The target is a DUF4440 domain-containing protein from Paraburkholderia: MANANTDFQQFFKDREAAGQSFVNGNAGPVTRLIATRVPVTFFGPTGTVEQQAGAIAEVFRKQAAPFRRGDSELETLQVHVDSTSAYWVGIQKARVTIGNLATPMDMNLRVTELFRLEDGAWKLVHRHADPLGPRT

The starting binder is a nanobody, numbered sequentially rather than by an antibody scheme: QVQLQESGGGLVEAGGSLRLSCLGSGLLSGVLAMGWFRQAPGKEREFVASINGLNGKTNYADSVKGRFTISRDNAKNTVYLQMSSLKPEDTAVYYCAGYYWGGPEVWGQGTQVTVSS

Folding the sequences together gives this model.
């Protein structure tokens, strides 16, 4: 039997690569990670809630569309992996070029993601993201 | 659903000052960036200034650095462009643009700035 932690580590590399594609305008990889079984939830950075995989995929696609070029990395603050569930908490650090703006801008988010093993594959079942504010 | 409206344009003598305002309506809490652009007759629209909606950092085109200042008043849902030491080559229609989460870029209708010699 494969080690669930080892399988999750490989999945999370794919999740990080999906984030890189996202900041370059391509939401395809991240939308393919979304669970198809309920419940699935997404708390977006504008304070919205989505509870259906199709709606969540559409939100990702719309959010990625204005990104012309970007670099993204994930800074892990917490991670935990059980046999059928996992969570990751961290900072998504990105530097992106948006629309007609000539100069890249920082886009850093506080992120909590929950994952579930579905039919042998890890899937994203919950994302909560909001802007990282200035430190005081 | 976000709408932007510019104001404050007009005729000003070279060396003078003018402040443009961009009033936003709708959901502005999700703004990634706001910017000012300008277009002179027969020329392509060009970037003037931007402000990061998340951390407030500003950026300027080289042609306006030191003369123009972009700022934002979140309480009033308004972005400003303070222009000083104006030159005839600053004559253009000035547009406000907004970039926000999950939405298309949004543009105002523009406000004319004319700088006379």
């Amino acid at each position: 039997m494969a080690n669930a932690n080892t399988d999750f580590q490989q999945f999370f590399k794919d999740r990080e690569a999906a984030g890189q594609s996202f900041v370059n305008g391509n939401a395809g990889p991240v939308t393919r990670l979304i669970a198809t079984r309920v419940p699935v939830t997404f708390f977006g950075p504008t304070g919205t809630v989505e509870q259906q995989a199709g709606a969540i995929a559409e939100v990702f696609r719309k959010q990625a569309a204005p990104f012309r070029r970007g670099d993204s990395e994930l800074e892990t603050l917490q991670v935990h992996v059980d046999s059928t569930s996992a969570y990751w908490v961290g900072i998504q650090k990105a530097r992106v070029t948006i629309g007609n703006l000539a100069t890249p801008m920082d886009m850093n988010l506080r992120v909590t993601e929950l994952f579930r093993l579905e039919d042998g594959a890890w899937k994203l079942v919950h994302r909560h993201a909001d802007p990282l504010g200035p430190r005081t | 659903q976000v709408q932007l409206q510019e104001s404050g344009g007009g005729l000003v003598e070279a060396g003078g000052s003018l402040r443009l305002s961009c009033l936003g309506s709708g959901l502005l809490s999700g703004v990634l960036a706001m910017g000012w652009f300008r277009q002179a007759p027969g020329k392509e629209r060009e970037f003037v200034a931007s402000i990061n909606g998340l951390n407030g950092k500003t950026n300027y085109a080289d042609s306006v650095k030191g003369r123009f200042t972009i700022s934002r008043d979140n309480a009033k849902n308004t972005v400003y462009l303070q222009m000083s030491s104006l030159k005839p080559e600053d004559t253009a229609v000035y547009y406000c643009a907004g970039y926000y989460w999950g939405g298309p870029e949004v543009w105002g209708q523009g406000t004319q700035v004319t700088v006379s010699s």

The site combines a hydrophobic patch (the target's Pro45, Met107 and Leu109, with polar Thr46 and Gln63) and a strand-loop-strand stretch from Ile98 to Asp106. The binder's Trp101, in CDR3, lies on the patch. Its Leu32, Phe37, Phe47 and Tyr99 gather around the target's Ile98 and Leu101, while CDR2 reaches Thr103, Asp106, Met107 and Pro131. All structures and effects here come from computation, and real binding may differ.

## Trial 1: L32A and N52E

Together, L32A and N52E greatly weaken predicted binding. Leu32 in CDR1 rests on the target's Ile98, and Asn52 in CDR2 hydrogen bonds to the backbone of its Asp106. The variant has no reliable pose, perhaps because alanine falls short and glutamate brings negative charge toward an aspartate.

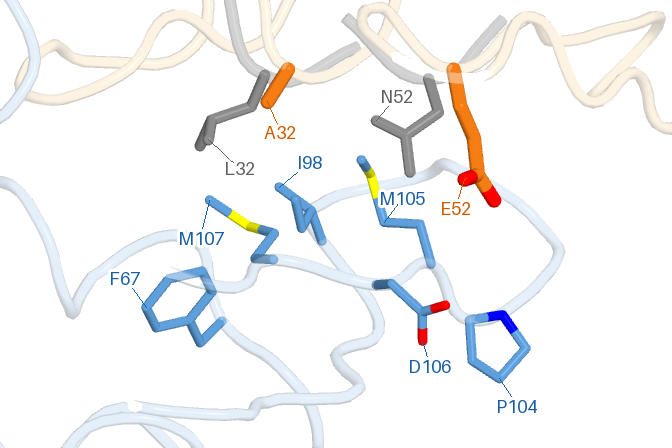
L32A and N52E near the target's Ile98 and Asp106, with old side chains gray, new ones orange and target residues blue. Here and below, any dashes link polar atoms that lie close in one sampled model; some don't hold up in repeat predictions, and the text doesn't count them.

## Trial 2: N55R and Y99L

This pair is expected to weaken the complex severely. Asn55 in CDR2 only grazes the target's Asp106, whereas Tyr99 in CDR3 lies against its Ile98, Gly99 and Leu101. Arginine might seem to suit an acidic neighbor, but no dependable pose emerges. Losing the aromatic ring may contribute.

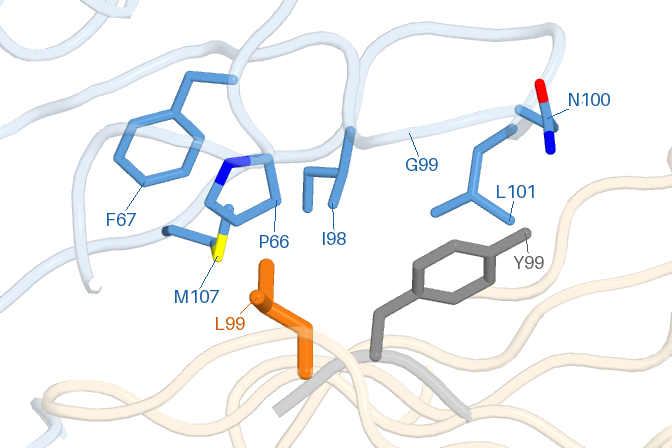
Y99L beside the target's Ile98, Gly99 and Leu101.

## Trial 3: N55S and N59H

The predicted effect of N55S with N59H is negative. The shorter Ser55 loses the light touch on the target's Asp106, while His59 in CDR2 meets Thr103 as asparagine does. These small differences do not really explain the decline.

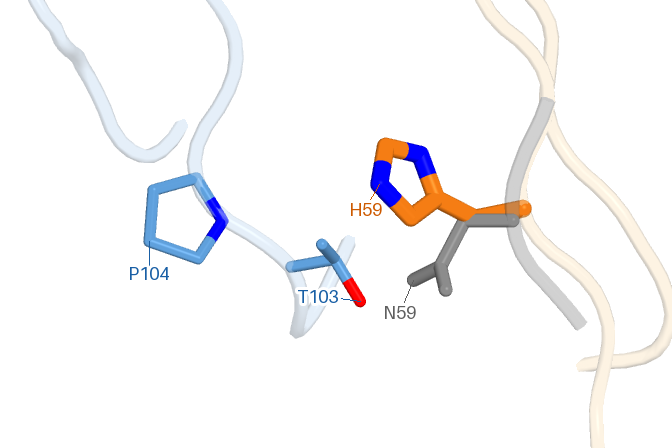
N59H beside the target's Thr103 and Pro104.

## Trial 4: Y99G and E105V

The modelled interaction suffers with Y99G and E105V. Without its ring, binder position 99 only skims the target's Ile98 and Leu101. Val105 in CDR3 covers both, where glutamate merely brushed the loop, but framework Phe37 loses the target's Asn100 and Phe47 loses Leu101. Valine apparently cannot make up the loss.

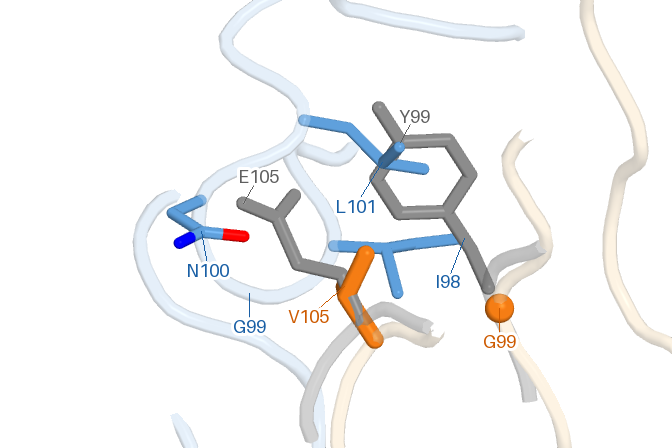
Y99G and E105V near the target's Ile98 and Leu101, with the old binder laid onto the new pose.

## Trial 5: Y99F and G102F

Y99F with G102F is predicted to impair binding. Phe99 keeps the target's Ile98 and Leu101 and trades Gly99 for Asn100, whose backbone now hydrogen bonds to the binder's Glu105. In CDR3, Phe102 presses on the target's Thr46 and Gln63, where glycine only grazed Lys62 and Gln63. The added contacts leave the setback unexplained, though the loop may need glycine's flexibility.

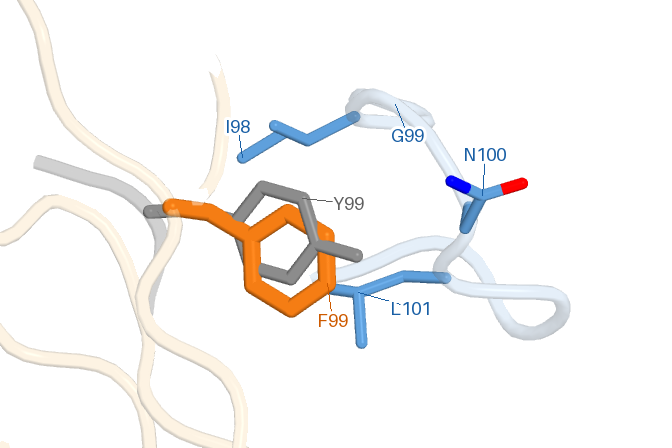
Y99F beside the target's Ile98, Asn100 and Leu101.

## Trial 6: N55Y and W101K

Carrying N55Y and W101K, the binder is expected to bind far less well than the working design. No credible pose remains. Tyrosine adds bulk near the target's Asp106, but the likelier cause is exchanging Trp101's broad ring for a charged chain against hydrophobic Pro45, Met107 and Leu109.

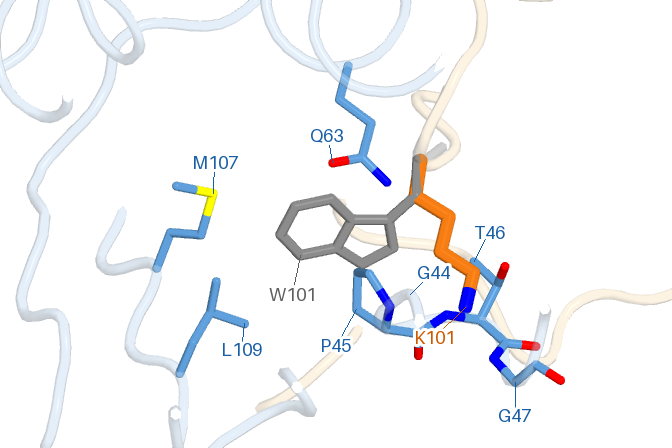
W101K near the target's Pro45, Met107 and Leu109, with the variant laid onto the earlier design's pose.

## Trial 7: Y99V and G102L

Y99V with G102L weakens computed binding. Val99 retains the target's Ile98 and Leu101 and exchanges Gly99 for Pro66, while Leu102 reaches Val59. The binder's Glu105 gains a backbone hydrogen bond to Asn100, but Phe47 leaves Leu101. Again, new contacts do not ensure a better design.

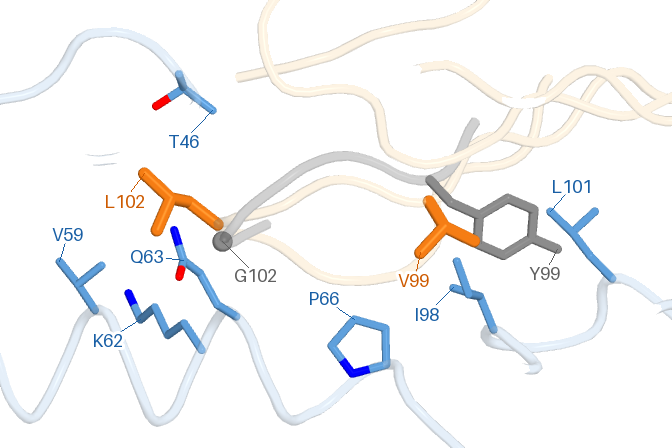
Y99V and G102L among the target's Val59, Pro66, Ile98 and Leu101.

## Trial 8: S50T and N59Q

These replacements are expected to leave the complex about as strong as before. Thr50, like serine, hardly reaches the target's Leu101. The longer Gln59 stays on Thr103 and adds hydrogen bonds to it and to the Pro104 backbone. The binder's Phe47 loses Leu101, possibly cancelling the gain, so the starting sequence remains the working design.

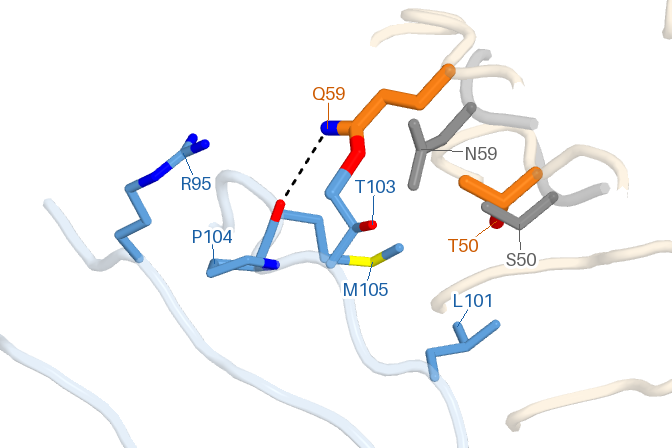
S50T and N59Q near the target's Leu101, Thr103 and Pro104.

## Trial 9: Y99M and W101H

The computed effect of Y99M with W101H is strongly negative. Both large CDR3 rings go, and the pose becomes uncertain. Flexible methionine may cover the target's Ile98 and Leu101 poorly, and histidine offers Met107 and Leu109 a smaller, more polar surface.

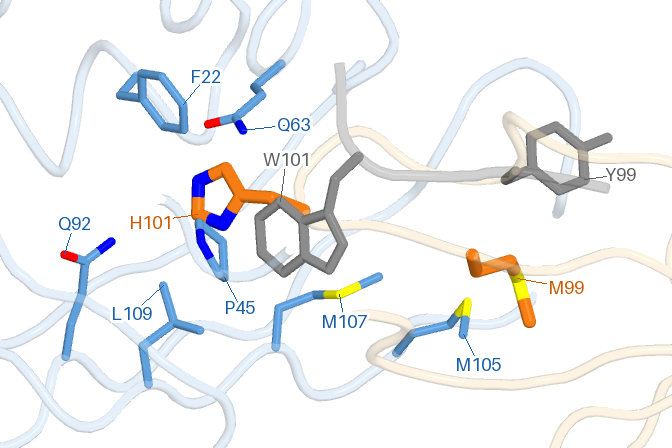
W101H and Y99M, with the target's Pro45, Met105, Met107 and Leu109.

## Trial 10: N55H and Y99L

The predicted interaction suffers badly with N55H and Y99L, and the complex cannot be placed reliably. Leucine again replaces the ring on the target's Ile98 and Leu101. That makes it a suspect, but both Leu99 variants also alter the binder's Asn55, next to Asp106.

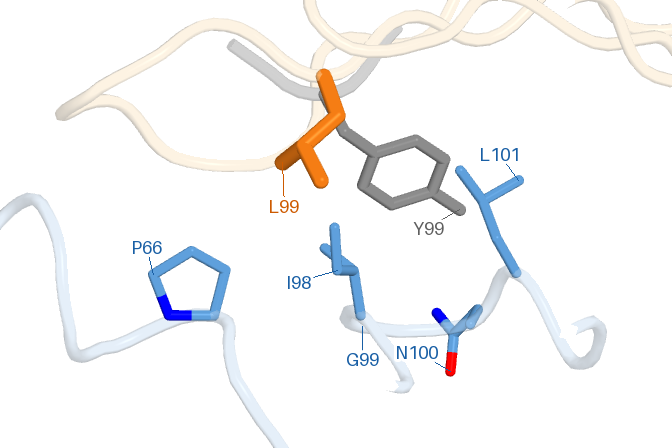
Y99L beside the target's Pro66, Ile98 and Leu101.

## Trial 11: G30L and N52L

G30L with N52L is predicted to impair binding sharply, leaving no trustworthy pose. Gly30 in CDR1 sits just within reach of the target's Thr46, where leucine may be too bulky. Leu52 cannot make asparagine's side-chain hydrogen bond to the Asp106 backbone.

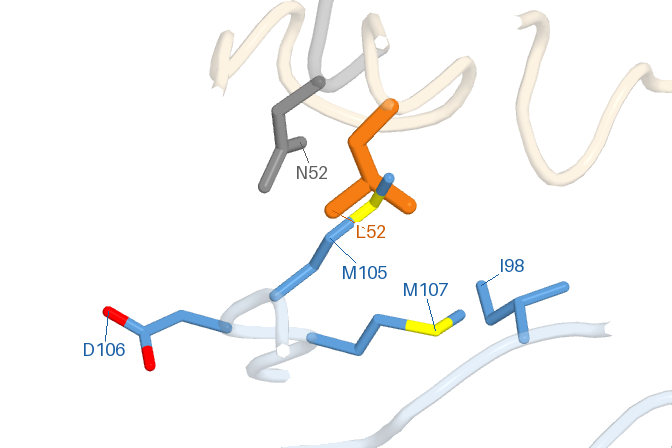
N52L beside the target's Met105 and Asp106.

## Trial 12: L54I and Y99G

With L54I and Y99G, modelled binding falls far below the working design's, and no clear pose forms. Leu54 in CDR2 rests on the target's Met107 and Pro131, and isoleucine's branch near the backbone may fit less well. Glycine also removes the ring covering the target's Ile98 and Leu101.

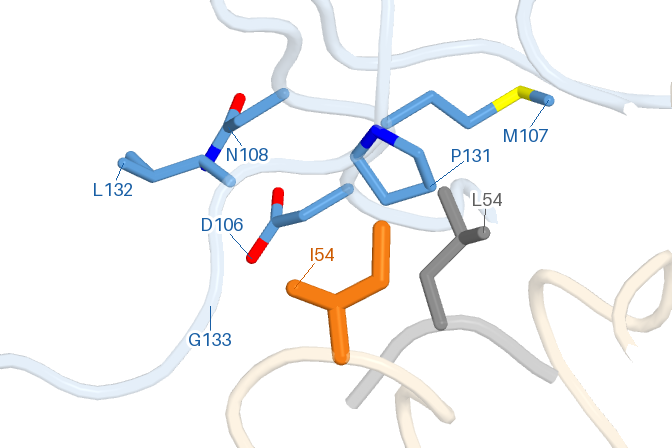
L54I beside the target's Met107 and Pro131.

## Trial 13: G30A and N55G

G30A with N55G greatly weakens predicted binding. The original residues only brush the target's Thr46 and Asp106, respectively, so contacts cannot explain why the pose becomes unreliable. Altered loop shape is one possibility.

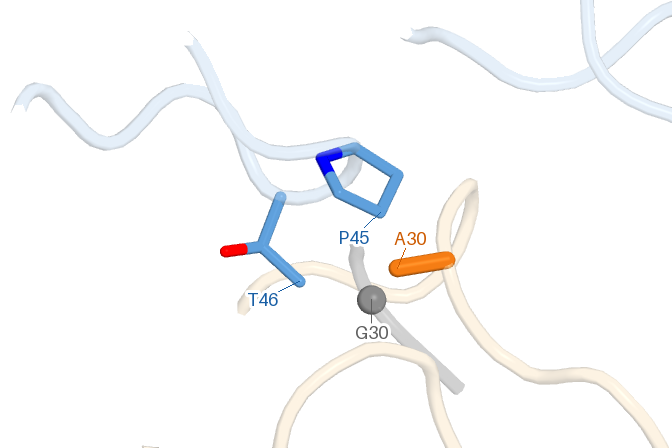
G30A beside the target's Pro45 and Thr46.

## Trial 14: K57Q and E105L

This pair is expected to weaken the complex drastically, with no convincing pose. Lys57 in CDR2 lightly touches the target's Asp106, and Glu105 skims its Gly99 and Asn100. Removing both charges may matter more than such faint contacts suggest.

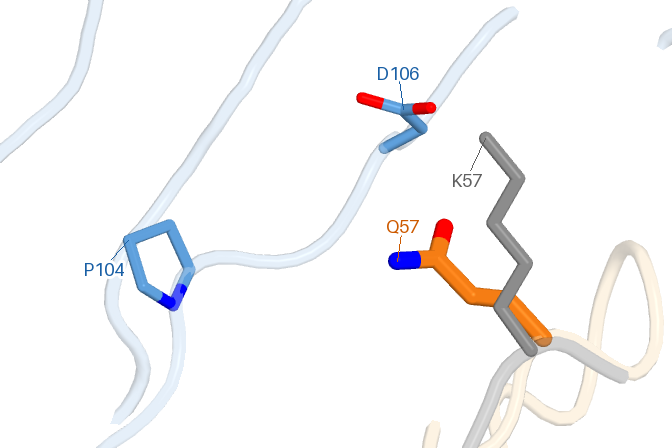
K57Q beside the target's Pro104 and Asp106.

## Trial 15: N55D and G103D

The predicted effect of N55D with G103D is positive, and both enter the working design. Asp55 puts negative charge close to the target's Asp106, normally a drawback, while CDR3 position 103 makes no lasting target contact before or after. The contacts do not explain the gain, and neither replacement can be credited alone.

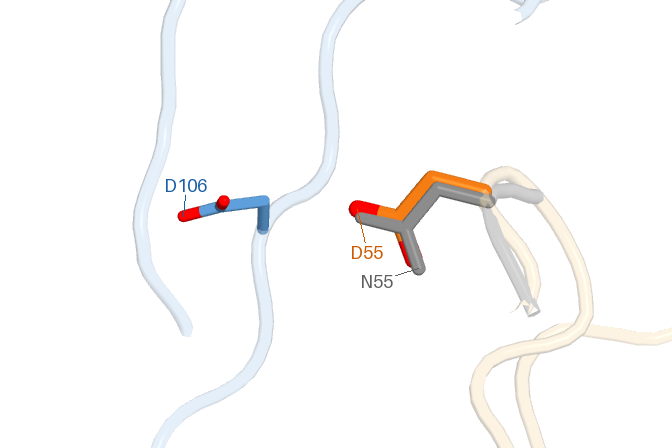
N55D beside the target's Asp106.

## Trial 16: L54M and Y99F

The modelled interaction benefits greatly from L54M and Y99F, and both are kept. Met54 holds leucine's contacts with the target's Met107 and Pro131, perhaps fitting more flexibly. Phe99 keeps a ring on Ile98 and Leu101 and shifts from Gly99 to Asn100. The binder's Glu105 now hydrogen bonds to Asn100's side chain and backbone, while Phe37 loses that residue.

Y99F also appears in the weaker trial 5 variant, so its companions seem to matter, and its own share is unknown.

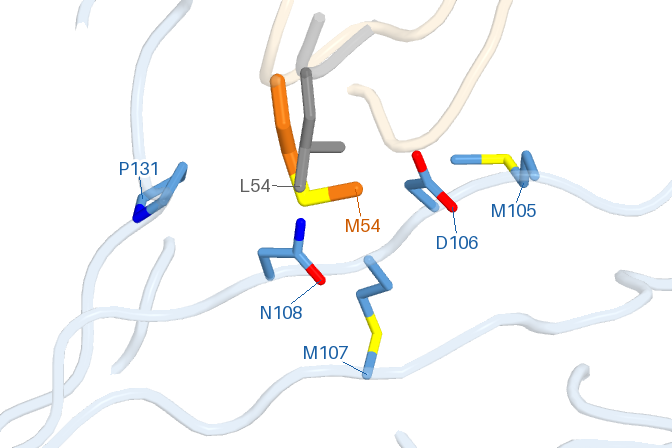
L54M beside the target's Met107 and Pro131.

## Trial 17: G30S and K57Y

G30S with K57Y is predicted to impair binding. Ser30 sits more firmly on the target's Thr46. However, Lys57 forms a salt bridge with Asp106 in the current working design, and neutral tyrosine makes no lasting contact. The binder's Ala33 also loses the target's Met105. These losses plausibly outweigh the gain.

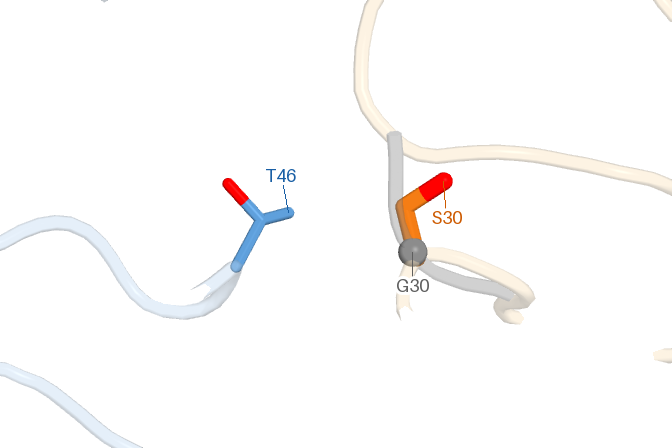
G30S beside the target's Thr46.

## Trial 18: K57V and W101I

Carrying K57V and W101I, the binder is expected to bind much more weakly than the working design. Val57 loses the salt bridge to the target's Asp106. Ile101 keeps Pro45 and Gln63 but not Thr46, Met107 or Leu109, suggesting that this patch needs breadth as well as hydrophobicity. The binder's Leu32 picks up Met105 and Met107, apparently without compensating.

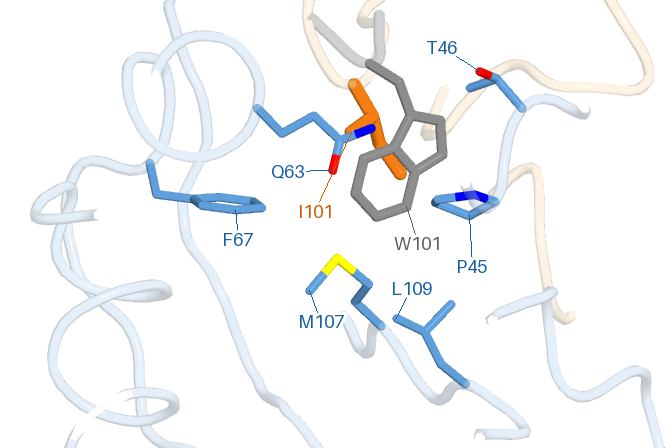
W101I among the target's Pro45, Gln63, Met107 and Leu109.

## The final design

The best design comes from trial 16 and carries L54M, N55D, Y99F and G103D. It has a confidently modelled interface and far better predicted binding than the start.

Its sequence is: QVQLQESGGGLVEAGGSLRLSCLGSGLLSGVLAMGWFRQAPGKEREFVASINGMDGKTNYADSVKGRFTISRDNAKNTVYLQMSSLKPEDTAVYYCAGFYWGDPEVWGQGTQVTVSS

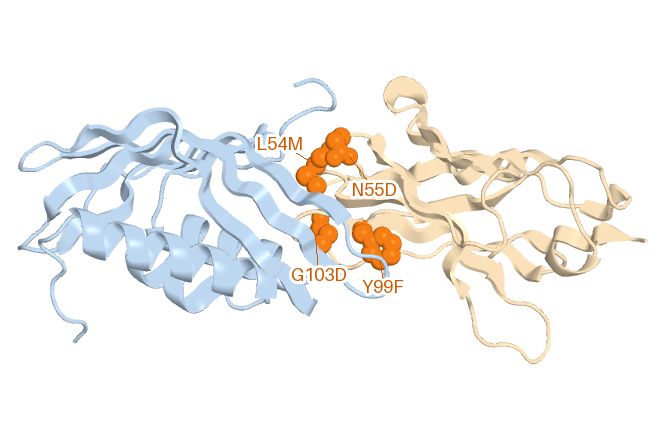
The final complex, with the target pale blue, the binder pale orange and side chains that differ from the start as orange spheres.

Because every trial pairs replacements, preferences at single positions are inferences. The predictions favor a broad tryptophan at binder position 101 over the target's Pro45, Met107 and Leu109. They favor an aromatic ring at 99, supported by Leu32, Phe37 and Phe47, around the target's Ile98 and Leu101. Hydrophobic methionine at 54 suits the target's Met107 and Pro131.

The favored polar contacts run from the binder's Asn52 to the Asp106 backbone, from Lys57 to that residue's charge, and from Glu105 to Asn100. Either asparagine or glutamine at 59 appears to suit the target's Thr103. The aspartates at 55 and 103 help as a pair, for unclear reasons.

The predictions argue against shrinking Trp101, losing the ring at 99, replacing Asn52, neutralizing Lys57 or Glu105, and adding side chains to the binder's Gly30 or Gly102.